# Editing a minibinder against a glycosyltransferase

The target is a glycosyltransferase from Ligilactobacillus saerimneri.

Target sequence: MENTLVSAIITTYGRPFSLVKRAIDSVLHQTYPHIELILVDDNGKNSSLHAKLLHQVTATFGAHVKYLSNTHNQGGQFSRNRGFWESRSEFVAFLDDDDVWLPNKIATQLQFFTNQDIGLVSCWGGRL

Starting minibinder: MDEEDRDEFLTDDGDRLEYAYDFLRRMLDRALSNGAILPKRALKRFYEELDAADSLEEQVEVLLNFIERVMRKSGSSRGDLAIFVV

The predicted pose of the binder on its target:
């Protein structure tokens, strides 16, 4: 069993803290413990929403969240790329700011990369 | 096979390649949107190879190679299932 680091990258634009908190909580409550959580705030450093969100996330989560602020709105692709290149992990996963992960998501998916006894069914030719 | 034959062949294979590209891209975008865990080195290599691809045929090959690499790392048969099981 490895201490494999997984980066969870949340990008956010134009969302209230309540939605962002739901997404963050779903990452921090994963059963897998070795997670780097990165939040990329794309609201722009001069926006009131950025100031409020930065304060609320820092007050609630502290160092558990690596907070990255874009100088101005750059878009979702730019924000995901920034989180990707800032990550320090062997595995990455992206989470939209209005979505959540089930508690076992990371542990379950990581096992498929490390457990040779669990065959993976490809839906390539059938279901998508 | 001369240039004219190649152009005619590419027109038919171009439609198939466009279909394959769109299908593979949608699958990847859905996996990313669903938060699929991906090896960082594989995704980095994929972005670099896709950026360097000069043709639709090369882009499809890059997509197929990435998917195969991810499925190999996740075992022989369960990569797509892992993506959907969350």
């Amino acid at each position: 069993m490895e201490n494999t680091l997984v980066s969870a990258i949340i990008t956010t634009y134009g969302r209230p803290f309540s939605l962002v908190k739901r997404a963050i909580d779903s990452v921090l409550h994963q059963t897998y413990p070795h997670i780097e959580l990165i939040l990329v705030d794309d609201n722009g450093k001069n926006s009131s929403l950025h100031a409020k969100l930065l304060h609320q996330v820092t007050a609630t989560f502290g160092a558990h969240v690596k907070y990255l602020s874009n100088t101005h709105n750059q878009g979702g692709q730019f924000s995901r790329n920034r989180g990707f290149w800032e990550s320090r992990s062997e595995f990455v996963a992206f989470l939209d700011d209005d979505d959540v992960w089930l508690p076992n998501k990371i542990a379950t998916q990581l096992q498929f990369f490390t457990n040779q006894d669990i065959g993976l069914v490809s839906c390539w030719g059938g279901r998508l | 096979m001369d240039e004219e034959d190649r152009d005619e062949f590419l027109t038919d294979d171009g439609d198939r390649l466009e279909y394959a590209y769109d299908f593979l891209r949608r699958m990847l975008d859905r996996a990313l949107s669903n938060g699929a865990i991906l090896p960082k080195r594989a995704l980095k290599r994929f972005y670099e190879e896709l950026d360097a691809a000069d043709s639709l045929e090369e882009q499809v090959e890059v997509l197929l190679n990435f998917i195969e690499r991810v499925m190999r790392k996740s075992g022989s048969s369960r990569g797509d299932l892992a993506i959907f099981v969350v």

Every structure and binding outcome described here is a computational prediction rather than a measurement.

## The loop after helix 2

The first variant, Asn34Arg, leaves predicted binding unchanged. At the end of binder helix 2, both asparagine and arginine only graze target Lys105, although the binder's position shifts. The starting design remains the parent sequence.

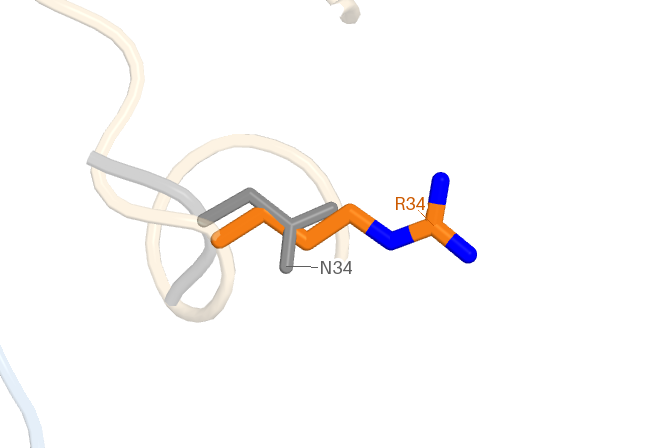
Asn34Arg with the old binder overlaid on the new pose, old side chain gray and new orange, and no target residue (blue in other close-ups) near enough to draw. Only one of the repeated predictions is pictured each time, with dashes for its possible hydrogen bonds; a bond that most other predictions lack is treated as absent in the text.

Ile37Ala is predicted to diminish binding. In the parent sequence, this loop isoleucine rests against target Phe91, Ile106, Gln109 and Phe113, and its backbone hydrogen-bonds to Gln109. The variant cannot be placed reliably, but alanine is probably too small to cover this largely hydrophobic patch. Ile37 stays.

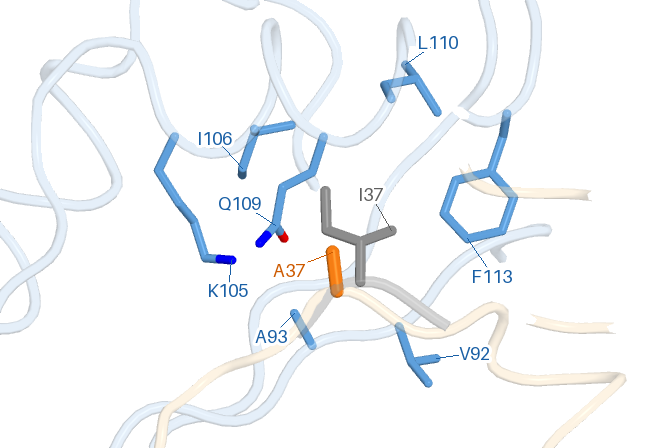
Ile37Ala overlaid on the parent pose, near target Ile106, Gln109 and Phe113.

Together, Asn34Phe and Ile37Val are predicted to be tolerated, with no gain. Phe34 only brushes target Lys105. In a shifted pose, the shorter Val37 keeps target Phe91 and Gln109, including the hydrogen bond, but loses Ile106 and Phe113. A branched hydrophobic residue may preserve enough of the packing. Neither edit is kept.

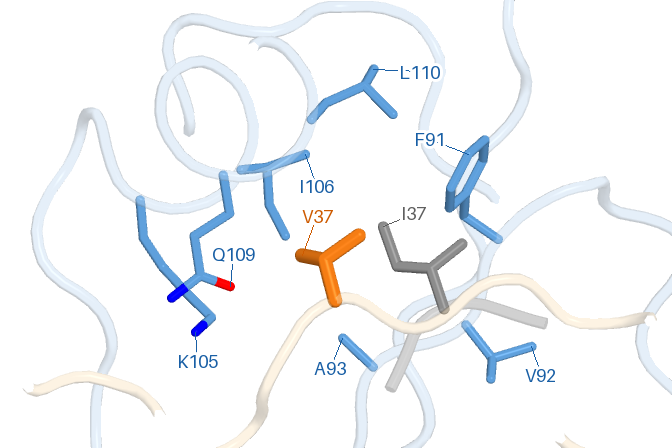
Ile37Val with target Phe91, Ile106 and Gln109.

## Helix 5

Arg78Leu makes no appreciable difference to computed binding. Binder Arg78 has no stable contact with the target to lose, and the model is too uncertain to say where leucine would lie. The parent sequence stands.

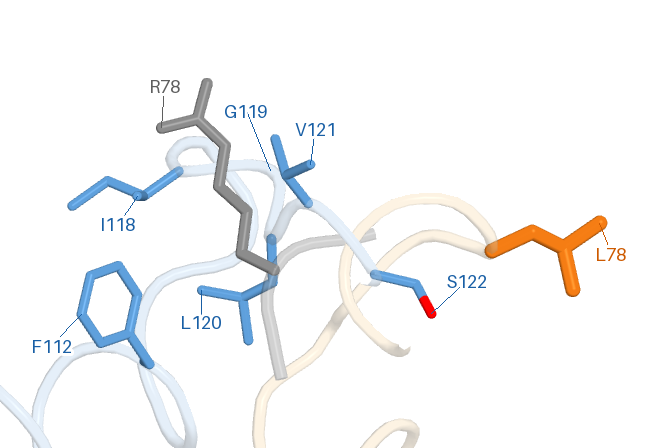
Arg78Leu overlaid on the parent pose, near target Phe112, Ile118 and Leu120.

Predicted binding is also unchanged by Phe84Val in the binder. This phenylalanine makes no lasting target contact, which may be why its ring seems dispensable, though the variant's placement is again unreliable. The edit is set aside.

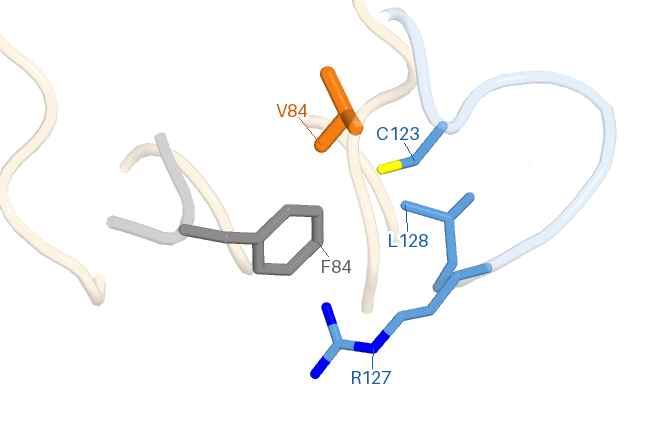
Binder Phe84Val overlaid on the parent pose, near target Cys123, Arg127 and Leu128.

## Helix 3 and the loop leading into it

The variant combining Ile37Leu and Lys40Phe is predicted to bind better. Leu37 still meets target Phe91, Gln109 and Phe113, but trades Ile106 for Leu110 and loses the hydrogen bond to Gln109. On helix 3, Lys40 lies against target Phe84, Glu90 and Val92 and hydrogen-bonds to Ser87. Phe40 gives up Ser87 and Val92, adds Ser89, and retains Phe84 and Glu90, including a backbone-to-backbone bond with Glu90. Its ring may suit the aromatic Phe84.

The binder also repositions. Its Asp29 gains a hydrogen bond to target Gln77 and a salt bridge to Arg80, and its Tyr47 reaches target Trp85, while its Lys73 leaves target Phe113. Neither edit can be credited alone, and both enter the parent sequence.

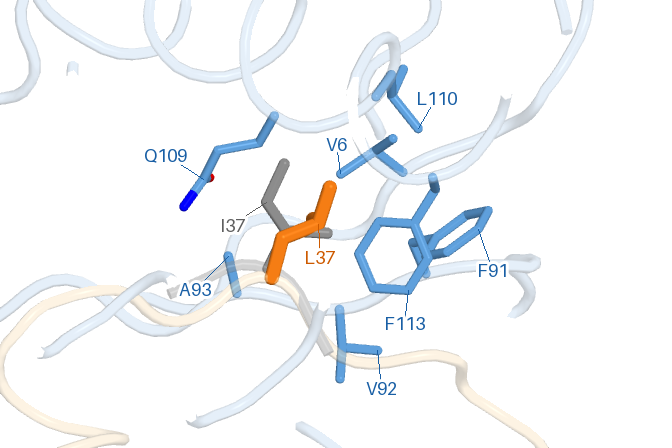
Ile37Leu with target Phe91, Gln109, Leu110 and Phe113.

With Leu37Pro, computed binding goes down sharply. Leucine covers target Phe91, Gln109, Leu110 and Phe113, whereas the proline variant has no dependable placement. Proline has less reach and restricts the backbone, so it may distort the loop as well as weaken packing. Leu37 is retained.

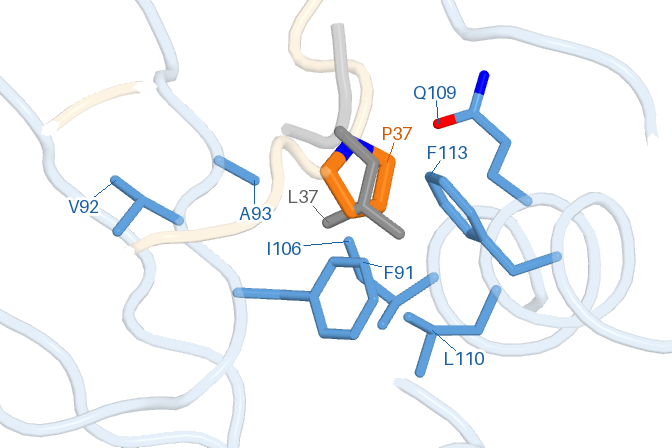
Leu37Pro with target Phe91, Gln109, Leu110 and Phe113.

Glu48Asp is predicted to be tolerated, without benefit. Glu48 on binder helix 3 leans on target Trp85, which the shorter aspartate hardly reaches in a shifted pose. That contact seems to contribute little, and the parent sequence keeps glutamate.

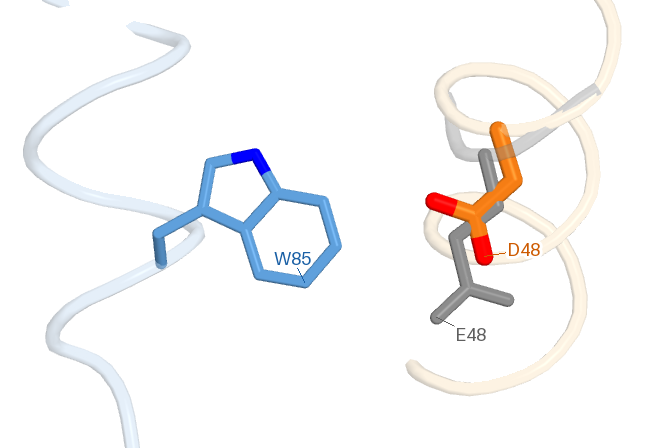
Glu48Asp beside target Trp85.

Ala36Ile is predicted to boost binding. This loop alanine only skims target Val92, Ala93 and Gln109, and isoleucine adds just a faint contact with Lys105, so direct packing hardly explains the gain. Elsewhere, binder Ser33 gains a hydrogen bond to target Arg80, and the Leu37 backbone recovers its bond to target Gln109. The β-branched side chain may favor an extended loop shape that aligns these groups. Ile36 is carried forward.

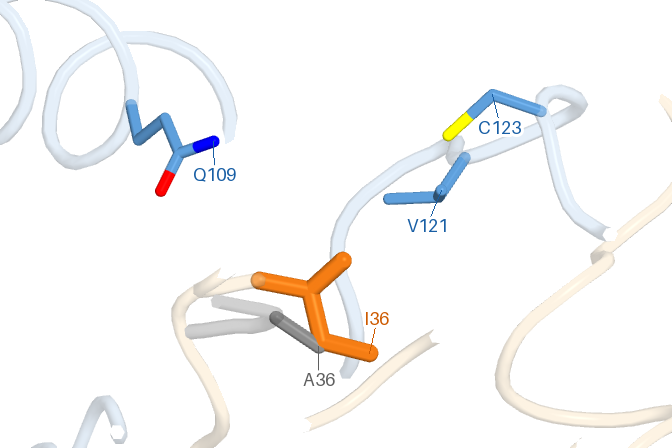
Ala36Ile with target Gln109, Val121 and Cys123.

## Helices 2 and 4

Phe66Ile is predicted to be damaging. Neither residue at this site on binder helix 4 makes steady contact with the target, yet the pose moves and binder Ser33 loses its hydrogen bond to target Arg80. The ring may support the binder's own fold and so help position the interface. Phe66 stays.

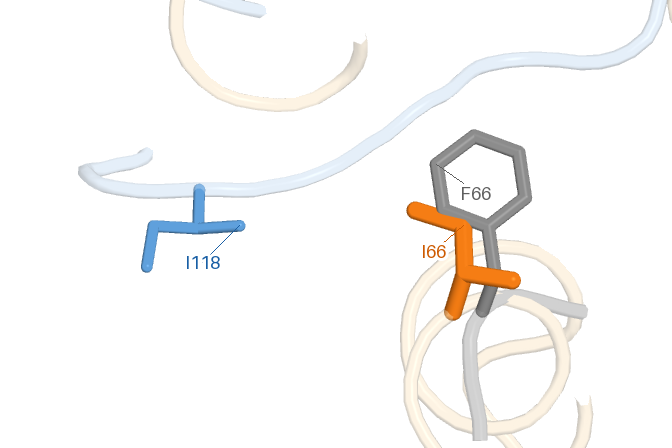
Phe66Ile near target Ile118.

Predicted binding is improved by Leu32Phe. On binder helix 2, both side chains lie against target Arg80 and Phe94, but a flat aromatic ring may fit better against a guanidinium group and another ring. Helix 3 also gains contacts: binder Leu43 with target Val92, Tyr47 with target Asn81, and Glu48 with target Trp85. This variant becomes the parent sequence.

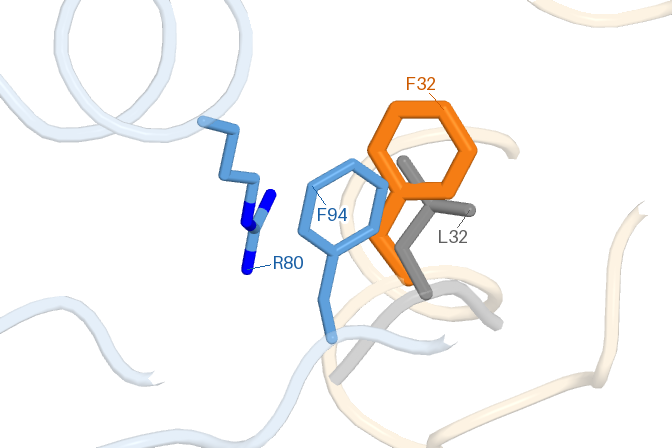
Leu32Phe with target Arg80 and Phe94.

Ser74Leu leaves computed binding about where it was. In the starting design this helix 4 serine touches target Phe112 and Phe113, but in the current parent sequence it has no stable target contact. The larger leucine finds none either and is not adopted.

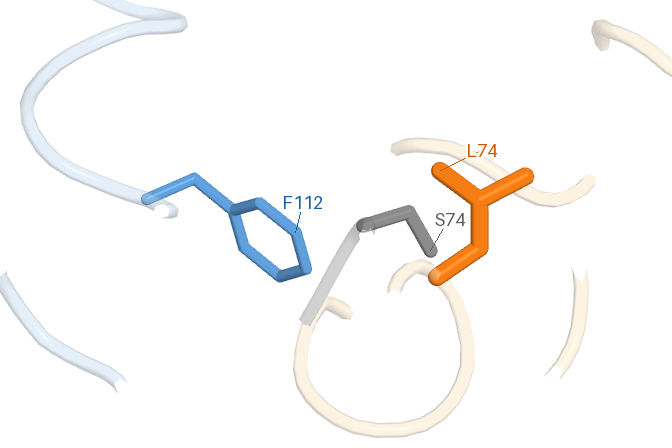
Ser74Leu near target Phe112, with the old binder overlaid on the new pose.

## The loop and sites away from the contact surface

A variant carrying Leu37Met and Ser76Asp is predicted to bind worse. Met37 keeps leucine's four target partners and adds Val6 and Ala93, but the backbone bond to Gln109 disappears. Binder position 76, in a later loop, makes no steady target contact as either residue. The lost bond or methionine's flexibility could outweigh the wider packing, although the new negative charge may also contribute. Both edits are dropped.

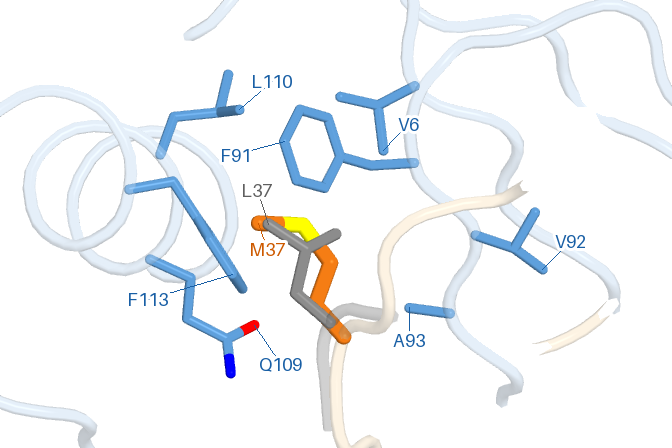
Leu37Met with target Val6, Phe91, Ala93, Gln109, Leu110 and Phe113.

On the current parent sequence, Leu37Pro is again predicted to diminish binding severely. Pro37 touches target Phe91 and Gln109 but loses Leu110, Phe113 and the hydrogen bond. Binder Asn34 gains a backbone bond to target Lys105, yet binder Arg25 and Asp29 lose target Gln77, and Asp29 also loses its salt bridge to Arg80. Since valine is tolerated earlier with the same two packing partners, the backbone constraint is a likelier cause than size alone. Leucine stays.

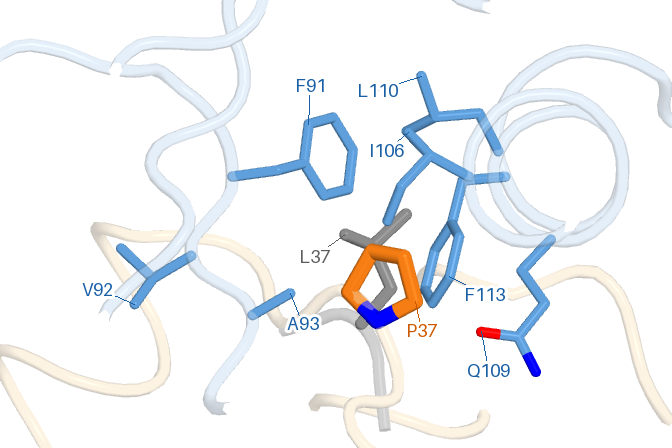
Leu37Pro in the updated parent sequence, with target Phe91, Gln109, Leu110 and Phe113.

Glu4Arg with Ser77Pro leaves predicted binding unchanged. These sites, on binder helices 1 and 5, have no persistent target contacts before or after, which may explain why even a charge reversal and a proline are accepted. Neither is carried forward.

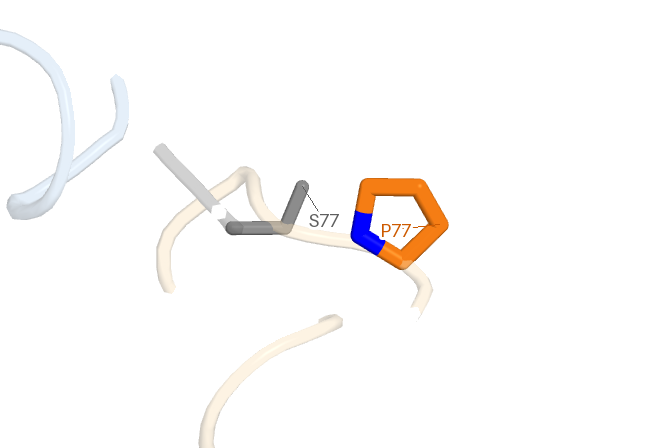
Ser77Pro with the old binder overlaid on the new pose and no target residue near enough to draw.

When Glu8Arg accompanies Leu37Pro, predicted binding is greatly reduced. Glu8 on binder helix 1 has no steady target contact, while Leu37 holds the patch around target Phe91 and Phe113. The variant cannot be placed with confidence. Proline is the likely cause, since it causes a large drop by itself in the same parent sequence. Both edits are discarded.

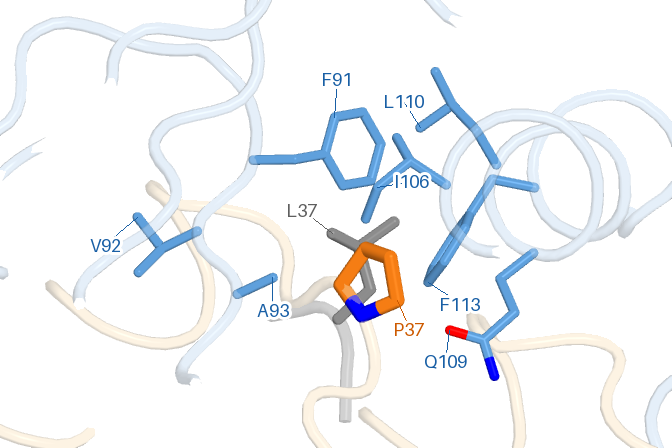
Leu37Pro in the variant that also carries Glu8Arg, with target Phe91, Gln109, Leu110 and Phe113.

## The whole interface

The best design carries Leu32Phe, Ala36Ile, Ile37Leu and Lys40Phe. It is predicted to bind far better than the starting design, with a confidently modelled interface.

Final sequence: MDEEDRDEFLTDDGDRLEYAYDFLRRMLDRAFSNGILLPFRALKRFYEELDAADSLEEQVEVLLNFIERVMRKSGSSRGDLAIFVV

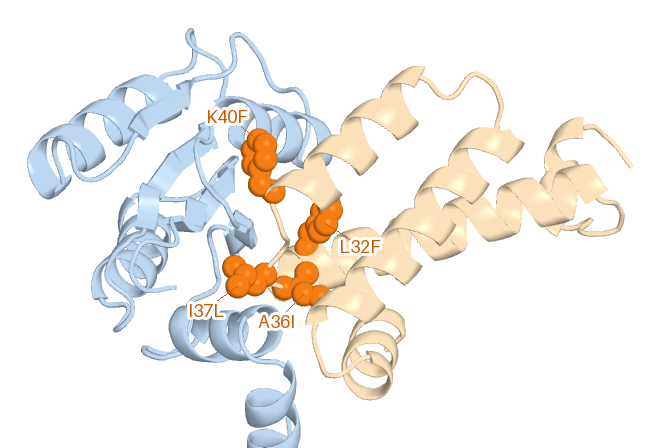
The final complex, with the target pale blue, the binder pale orange and side chains that differ from the start as orange spheres.

The predictions favor a loop that combines backbone hydrogen bonds with hydrophobic packing. The backbones of binder Gly35, Leu37, Leu38 and Phe40 bond to target Lys105, Gln109, Val92 and Glu90, respectively. Position 37 suits a branched hydrophobic side chain, with Leu37 covering target Phe91, Leu110 and Phe113 alongside binder Pro39. Isoleucine is preferred to alanine at 36, perhaps because it shapes the loop.

On helix 2, the models favor phenylalanine at 32 against target Arg80 and Phe94. Polar residues surround it: binder Arg25 and Asp29 engage target Gln77, Asp29 pairs with Arg80, and Ser33 bonds to Arg80 and Asp96. On helix 3, the large side chains of binder Phe40, Leu43, Lys44 and Tyr47 cover the surface around target Phe84 and Trp85, though Phe40 is tested only together with Leu37.

The predictions argue most strongly against proline at binder position 37, and also against alanine there, the Met37 and Asp76 pair, and replacing Phe66 with isoleucine. The edits tried at binder positions 4, 34, 48, 74, 77, 78 and 84 bring no predicted gain.